# Substitutions in a nanobody against a Clostridiaceae DUF4312 family protein

Target sequence: MNEELLKEKTLSLTISSEGKTMEELYNSILLKLRKEVYAKAGGYLIQMVPLSFVVKDYHTEEKIEKFLLLFLPKKRVKYFLTAEITVKVKILNSIR

Starting nanobody, numbered sequentially rather than by an antibody scheme: QVQLAESGGGLVQAGGSLRLSCAASGRTFSIFLMGWFRQAPGKERDFVAGIFWSGSFPYYADSVKGRFTITRDNYKNTLYLQMDSLKPEDTAVYYCKGWSLGSLAPDFSSVWGQGTLVTVSS

Predicted complex (target, then binder):
Amino acid sequence: MNEELLKEKTLSLTISSEGKTMEELYNSILLKLRKEVYAKAGGYLIQMVPLSFVVKDYHTEEKIEKFLLLFLPKKRVKYFLTAEITVKVKILNSIR
Amino acid sequence: QVQLAESGGGLVQAGGSLRLSCAASGRTFSIFLMGWFRQAPGKERDFVAGIFWSGSFPYYADSVKGRFTITRDNYKNTLYLQMDSLKPEDTAVYYCKGWSLGSLAPDFSSVWGQGTLVTVSS
Repeated sequence: MNEELLKEKTLSLTISSEGKTMEELYNSILLKLRKEVYAKAGGYLIQMVPLSFVVKDYHTEEKIEKFLLLFLPKKRVKYFLTAEITVKVKILNSIR
Repeated sequence: QVQLAESGGGLVQAGGSLRLSCAASGRTFSIFLMGWFRQAPGKERDFVAGIFWSGSFPYYADSVKGRFTITRDNYKNTLYLQMDSLKPEDTAVYYCKGWSLGSLAPDFSSVWGQGTLVTVSS
């Protein structure tokens, strides 16, 4: 009945990103992960299941900025994360 | 699609404890990250805590570190936030968020729960 061929791959990827909030950082990590998996899939990606997440580096940078016309200091925080992420993907070979 | 439902909010005295739950349903195998956010009236939504899909790497905002504990039960598809040593500034609507990737399109998406109110009286 079905002529579809499914391939399963396990991919380990190191993803680094940054954001001004933790939400932005998480969004950016996932967007980069998606792009890397899509590039390496080698077919039509139909499923991605996370297997592991290992932090390689996490840190923040803080800056306090003042302007001559403004007397209130402005604190800027940037979050950085590098993680090794392992996913299992299901890829459909194009036979239709 | 994924749906999230929070529960466990309520009124508590300062110094007390509450445990929030966020039940996930639907295609939960696609969830990569889960987290808690909170919003006090008139303020921006703030990140509280996050955790990855395997229950690894819990991360906490500085304001809650050491007082709050995030855990995930993959069997029950439920995210928890144990809140201890509560302070009046913890008063907010608490939201559960999930980050998932669709099975038919590799697009990133996120889903929010409806929120649960936590009030900490002095």

All structures and binding outcomes here were computed, and none was tested experimentally.

## CDR1 and the middle of CDR3

The predicted effect of F29K with S103G was much stronger binding. In CDR1, K29 gave up the phenylalanine's packing against target Q47 and only grazed V49 and P50. In CDR3, glycine may have let the loop settle differently: binder L101 gained target L30 and L33, and A105 made a backbone hydrogen bond to target R34, although D107 lost its salt bridge there. Neither substitution could be credited alone, and both entered the parent sequence.

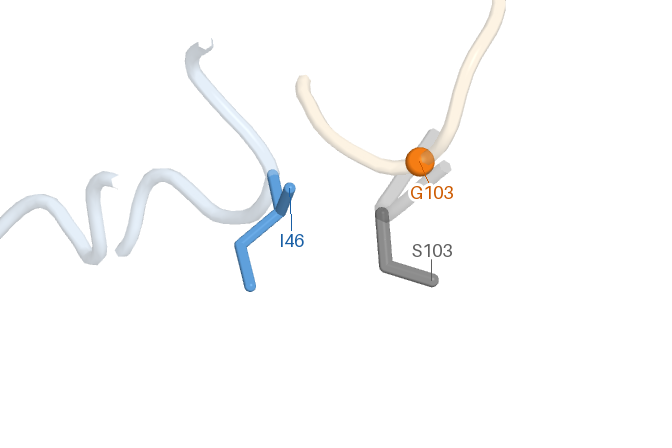
S103G near target I46, with the old side chain gray, the new one orange and target residues blue. In every panel, a dashed line is a polar contact in that particular model; the description keeps to bonds found in a majority of the models.

## CDR2 and the flanking loops

With L33T and Y59W, modelled target engagement fell far below that of the parent sequence. The smaller, polar T33 in CDR1 kept target Y26 but lost L30. W59 in CDR2 reached target L25, Y26 and L81, yet lost both packing and a hydrogen bond with target Y58. The new contacts apparently did not compensate.

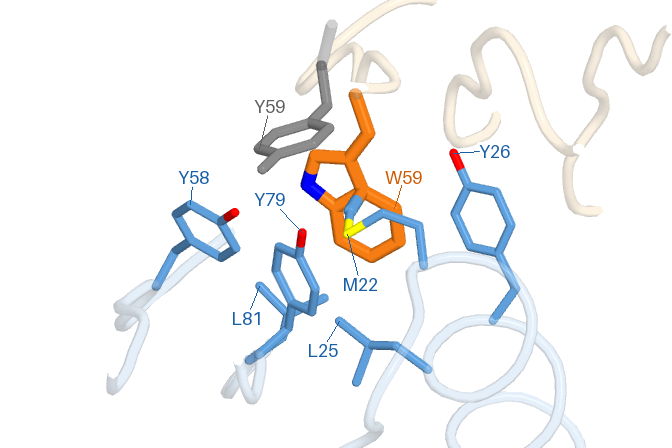
Y59W among target M22, L25, Y26, Y58 and L81.

With G102Y and P106L in CDR3, the binder was predicted to bind less tightly. Y102 found no stable partner. L106 added packing against target R34, L45 and M48, but neighboring A105 lost its hydrogen bond. Replacing a glycine and a proline may have disturbed the loop's preferred shape.

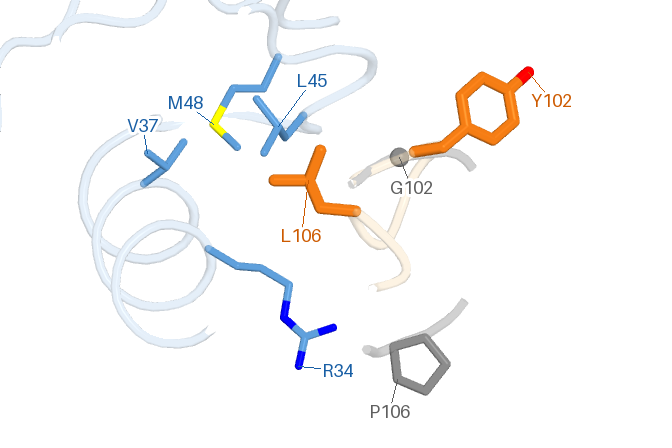
P106L and G102Y near target R34, L45 and M48, with the old binder overlaid on the new pose.

With F52L and F57T in CDR2, the binder was expected to underperform the parent sequence badly. L52 kept target F53 but lost Y26, while T57 lost the ring's contacts with target V55, Y58 and L81. The shorter side chains probably left this largely hydrophobic surface poorly covered.

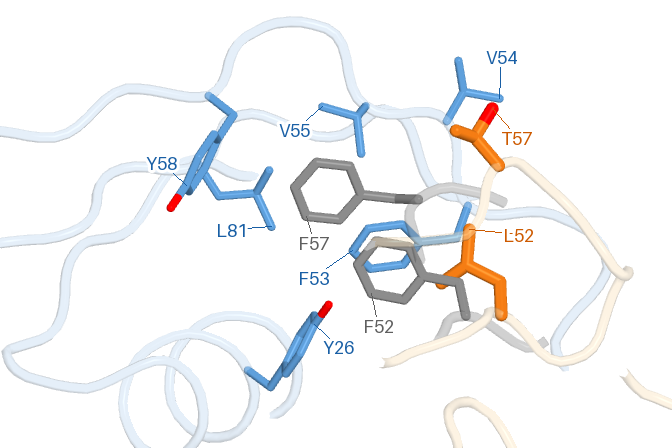
F52L and F57T facing target Y26, F53, V55, Y58 and L81.

## The ends of CDR3 and the CDR2 aromatics

The likely effect of K97N with F108T was far weaker binding, and the complex could not be modelled reliably. Binder K97 had formed a salt bridge with target E23, which neutral asparagine cannot do, and F108 had rested on target N27, L30 and L31. Either change could have been responsible.

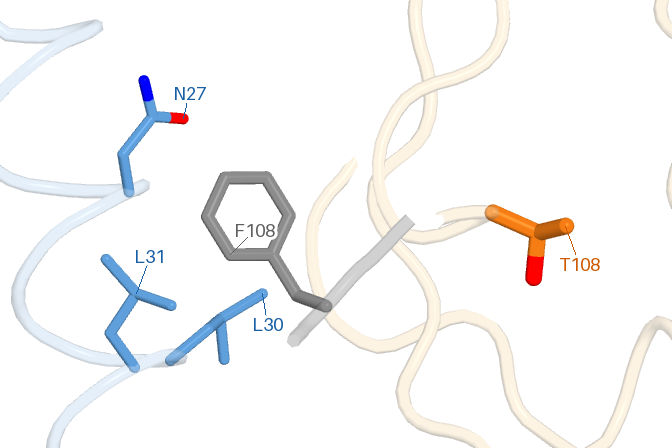
F108T near target N27, L30 and L31, with the variant overlaid on the earlier pose.

For I51T with Y59L in CDR2, predicted engagement was reduced. T51 gained a backbone hydrogen bond to target Y26. L59 still touched target M22 and Y58 but had no hydroxyl to hydrogen-bond with the latter, and binder F57 lost target L81.

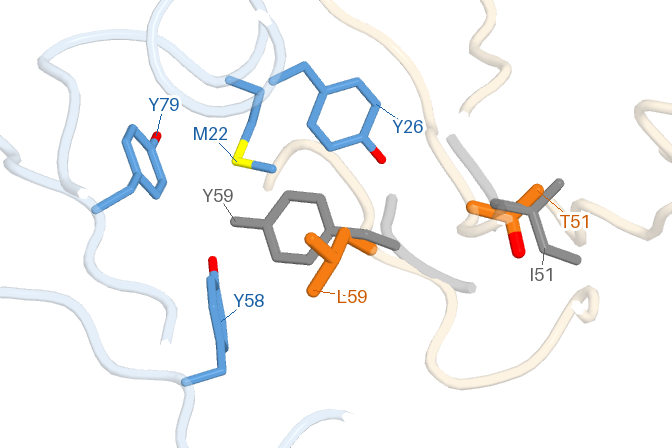
Y59L and I51T beside target M22, Y26 and Y58.

Carrying F57K and F108Q, the binder was modelled as binding far less tightly. Both positions traded a packed aromatic ring for a flexible polar chain with no lasting target contact. At position 57, a charged lysine was probably a poor match for target V55 and L81.

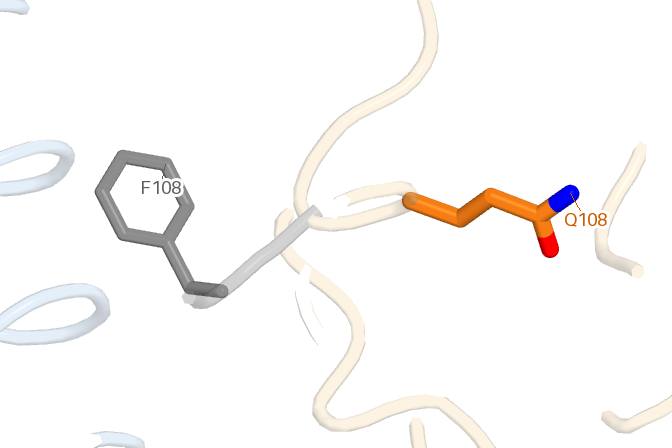
F108Q, with the old binder overlaid on the new pose and no target residue near enough to draw.

With F52M and K97F in place, the binder was predicted to fall far short of the parent sequence, and no trustworthy pose emerged. The pair removed the ring lying against target Y26 and F53, along with the positive charge facing target E23.

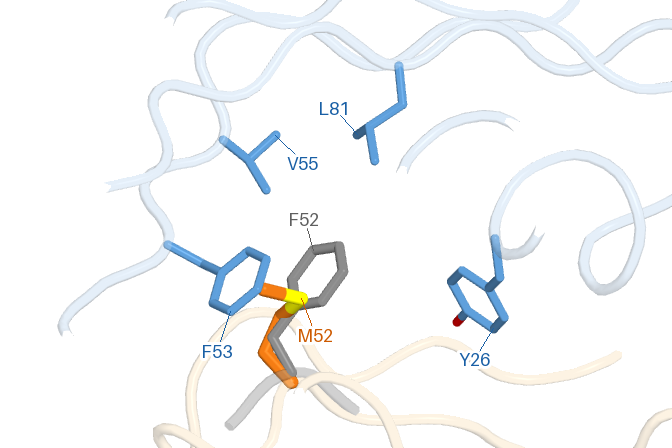
F52M near target Y26 and F53, with the variant overlaid on the earlier pose.

The computed effect of Y59L with F108Y was binding neither stronger nor weaker, so the parent sequence stayed. L59 lost the hydrogen bond to target Y58 but added packing on Y26, and Y108 made no steady contact. New hydrogen bonds from binder S30 to target M48 and from L101 to target R34 may have offset the losses. Neither original side chain was therefore indispensable.

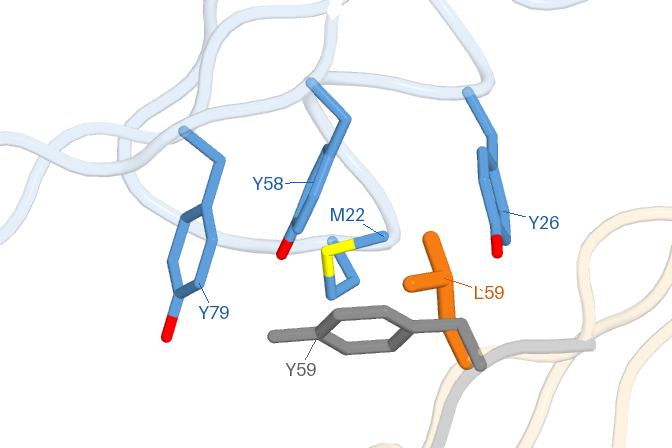
Y59L beside target M22, Y26 and Y58.

## The hydrophobic face under CDR1 and CDR2

For F32W with Y59F, modelled engagement dropped sharply. The bulkier W32 in CDR1 reached target F53 and I85 but lost M48. F59 kept its packing without the hydrogen bond to target Y58, and binder S56 lost its bond to the backbone of target F53. Tryptophan may have shifted the fit, although its effect was not isolated.

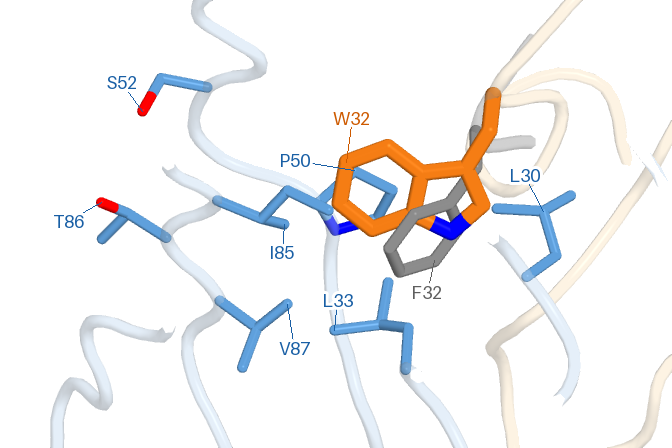
F32W among target L30, L33, P50, I85 and V87.

With F52M and A105D, the binder was expected to hold the target less tightly. Like leucine, M52 kept target F53 but lost Y26. In CDR3, D105 formed no salt bridge with nearby target R34, and the backbone hydrogen bond made by alanine disappeared.

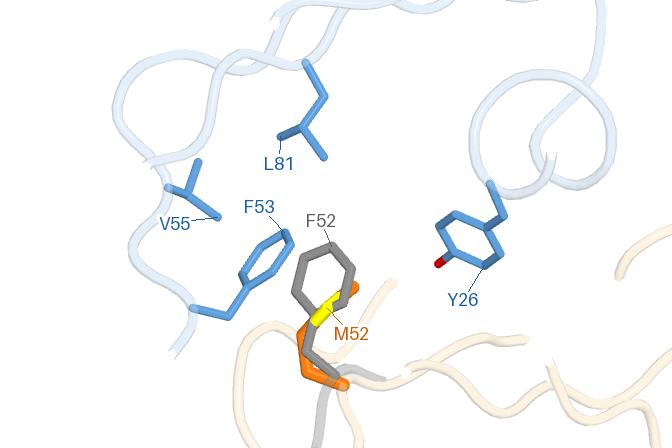
F52M facing target Y26, F53, V55 and L81.

## The CDR3 tip and the contacts around it

With I51E and L104I in place, the binder was predicted to underperform the parent sequence. E51 put a charge in CDR2 with no target partner. In CDR3, the beta-branched I104 lost leucine's packing on target Y44 and only brushed I46, suggesting that shape mattered as well as hydrophobicity.

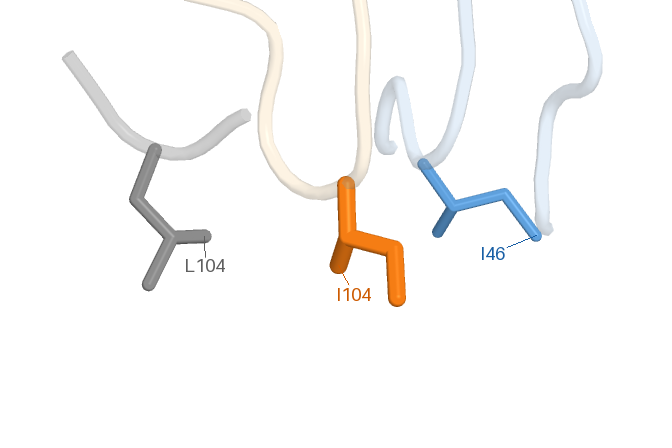
L104I near target I46, with the old binder overlaid on the new pose.

The predicted effect of F52Y with G103M was much weaker binding, with no dependable pose. Tyrosine added a hydroxyl to the ring that had sat against target Y26 and F53. Methionine added bulk where glycine had lain close to target R34, L45 and I46. Crowding at either site was plausible but unconfirmed.

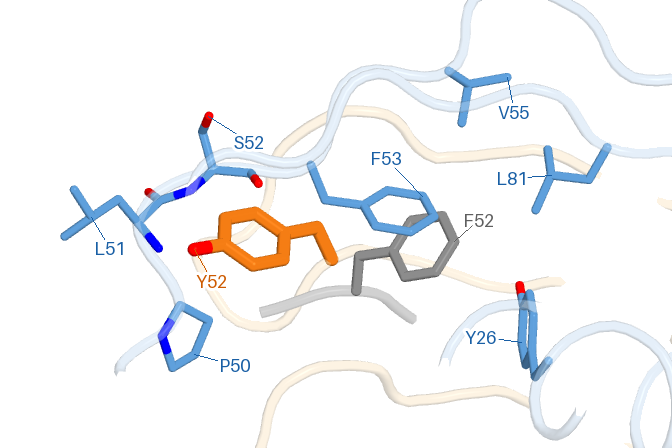
F52Y with target Y26, P50, F53, V55 and L81.

For F32L with F108W, computed engagement improved, and this design became the parent sequence. The smaller L32 kept target L30, L33 and P50 while releasing M48 and V87. W108 made no steady target contact, so these contacts did not explain the gain directly. Rearrangement may have helped: binder S30 hydrogen-bonded to the backbone of target M48, and L101 gained target P50 and a backbone hydrogen bond to R34.

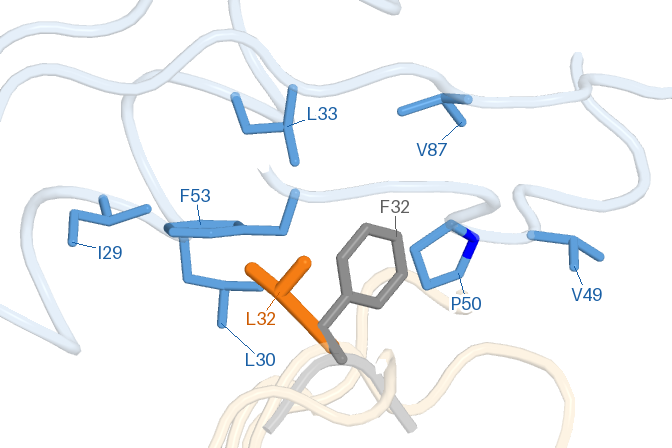
F32L among target L30, L33, P50, F53 and V87.

## Polar contacts and CDR3 packing

With Y59I and K97S, the binder was predicted to bind far less tightly than the new parent sequence. I59 kept its packing but lost the hydrogen bond to target Y58, and S97 lost the salt bridge with target E23. Since an earlier design had tolerated losing that hydrogen bond, the missing charge was the likelier cause.

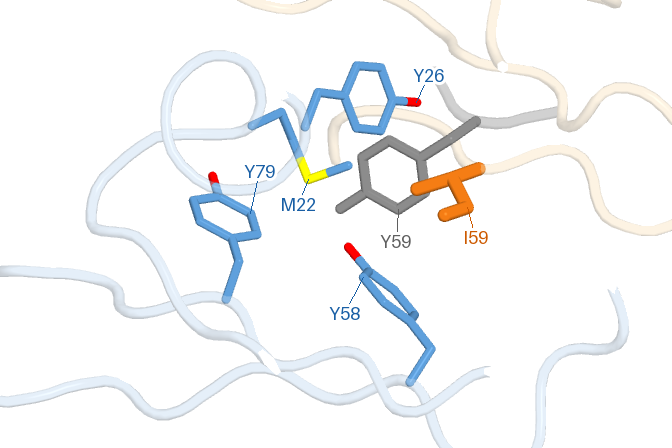
Y59I beside target M22, Y26 and Y58.

With F52Y and L101Q in place, the binder was expected to trail the parent sequence by a wide margin, and its pose could not be placed confidently. L101 had nestled against target L30, L33, M48 and P50, a nonpolar patch unlikely to suit glutamine. F52Y had also appeared in an earlier unresolved complex, so the blame could not be divided.

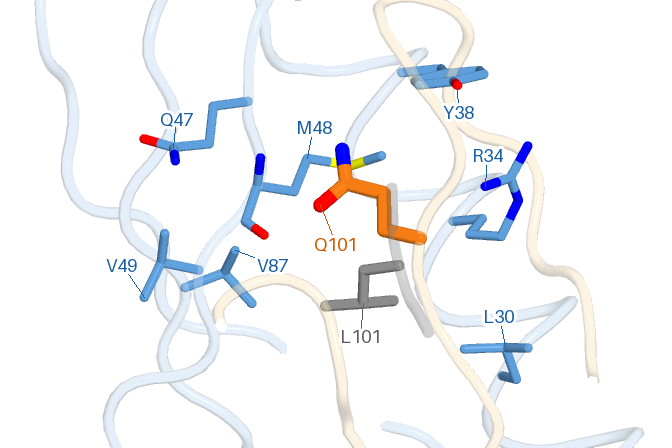
L101Q near target L30, R34 and M48, with the variant overlaid on the earlier pose.

## What this target wants from a binder

The best design combined F29K, S103G, F32L and F108W, and was predicted to bind far better than the starting nanobody.

Final sequence: QVQLAESGGGLVQAGGSLRLSCAASGRTKSILLMGWFRQAPGKERDFVAGIFWSGSFPYYADSVKGRFTITRDNYKNTLYLQMDSLKPEDTAVYYCKGWSLGGLAPDWSSVWGQGTLVTVSS

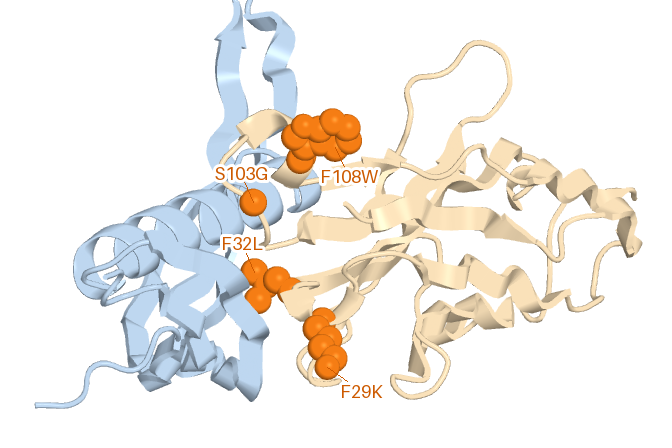
The final complex, with the target pale blue, the binder pale orange and side chains that differ from the start as orange spheres.

The predictions favored hydrophobic coverage of the target's helix and adjoining strands. Binder F52 covered target Y26 and F53, and F57 covered target V55, Y58 and L81. Binder W99 lay on target Y26 and L30, while leucines at 32 and 101 shared target L30, L33 and P50. Framework F47 added packing on target M22 and Y26.

Among polar contacts, the predictions favored a positive K97 opposite target E23 and, less strictly, Y59 hydrogen-bonding to target Y58. They also favored glycine at binder position 103 and an aromatic at 108, even without direct contact.

Every design that replaced F52, F57 or K97 fared worse, as did those adding bulk at 102 or 103 or a polar residue at 33 or 101. These are the changes to avoid, bearing in mind that each was tested only alongside another substitution.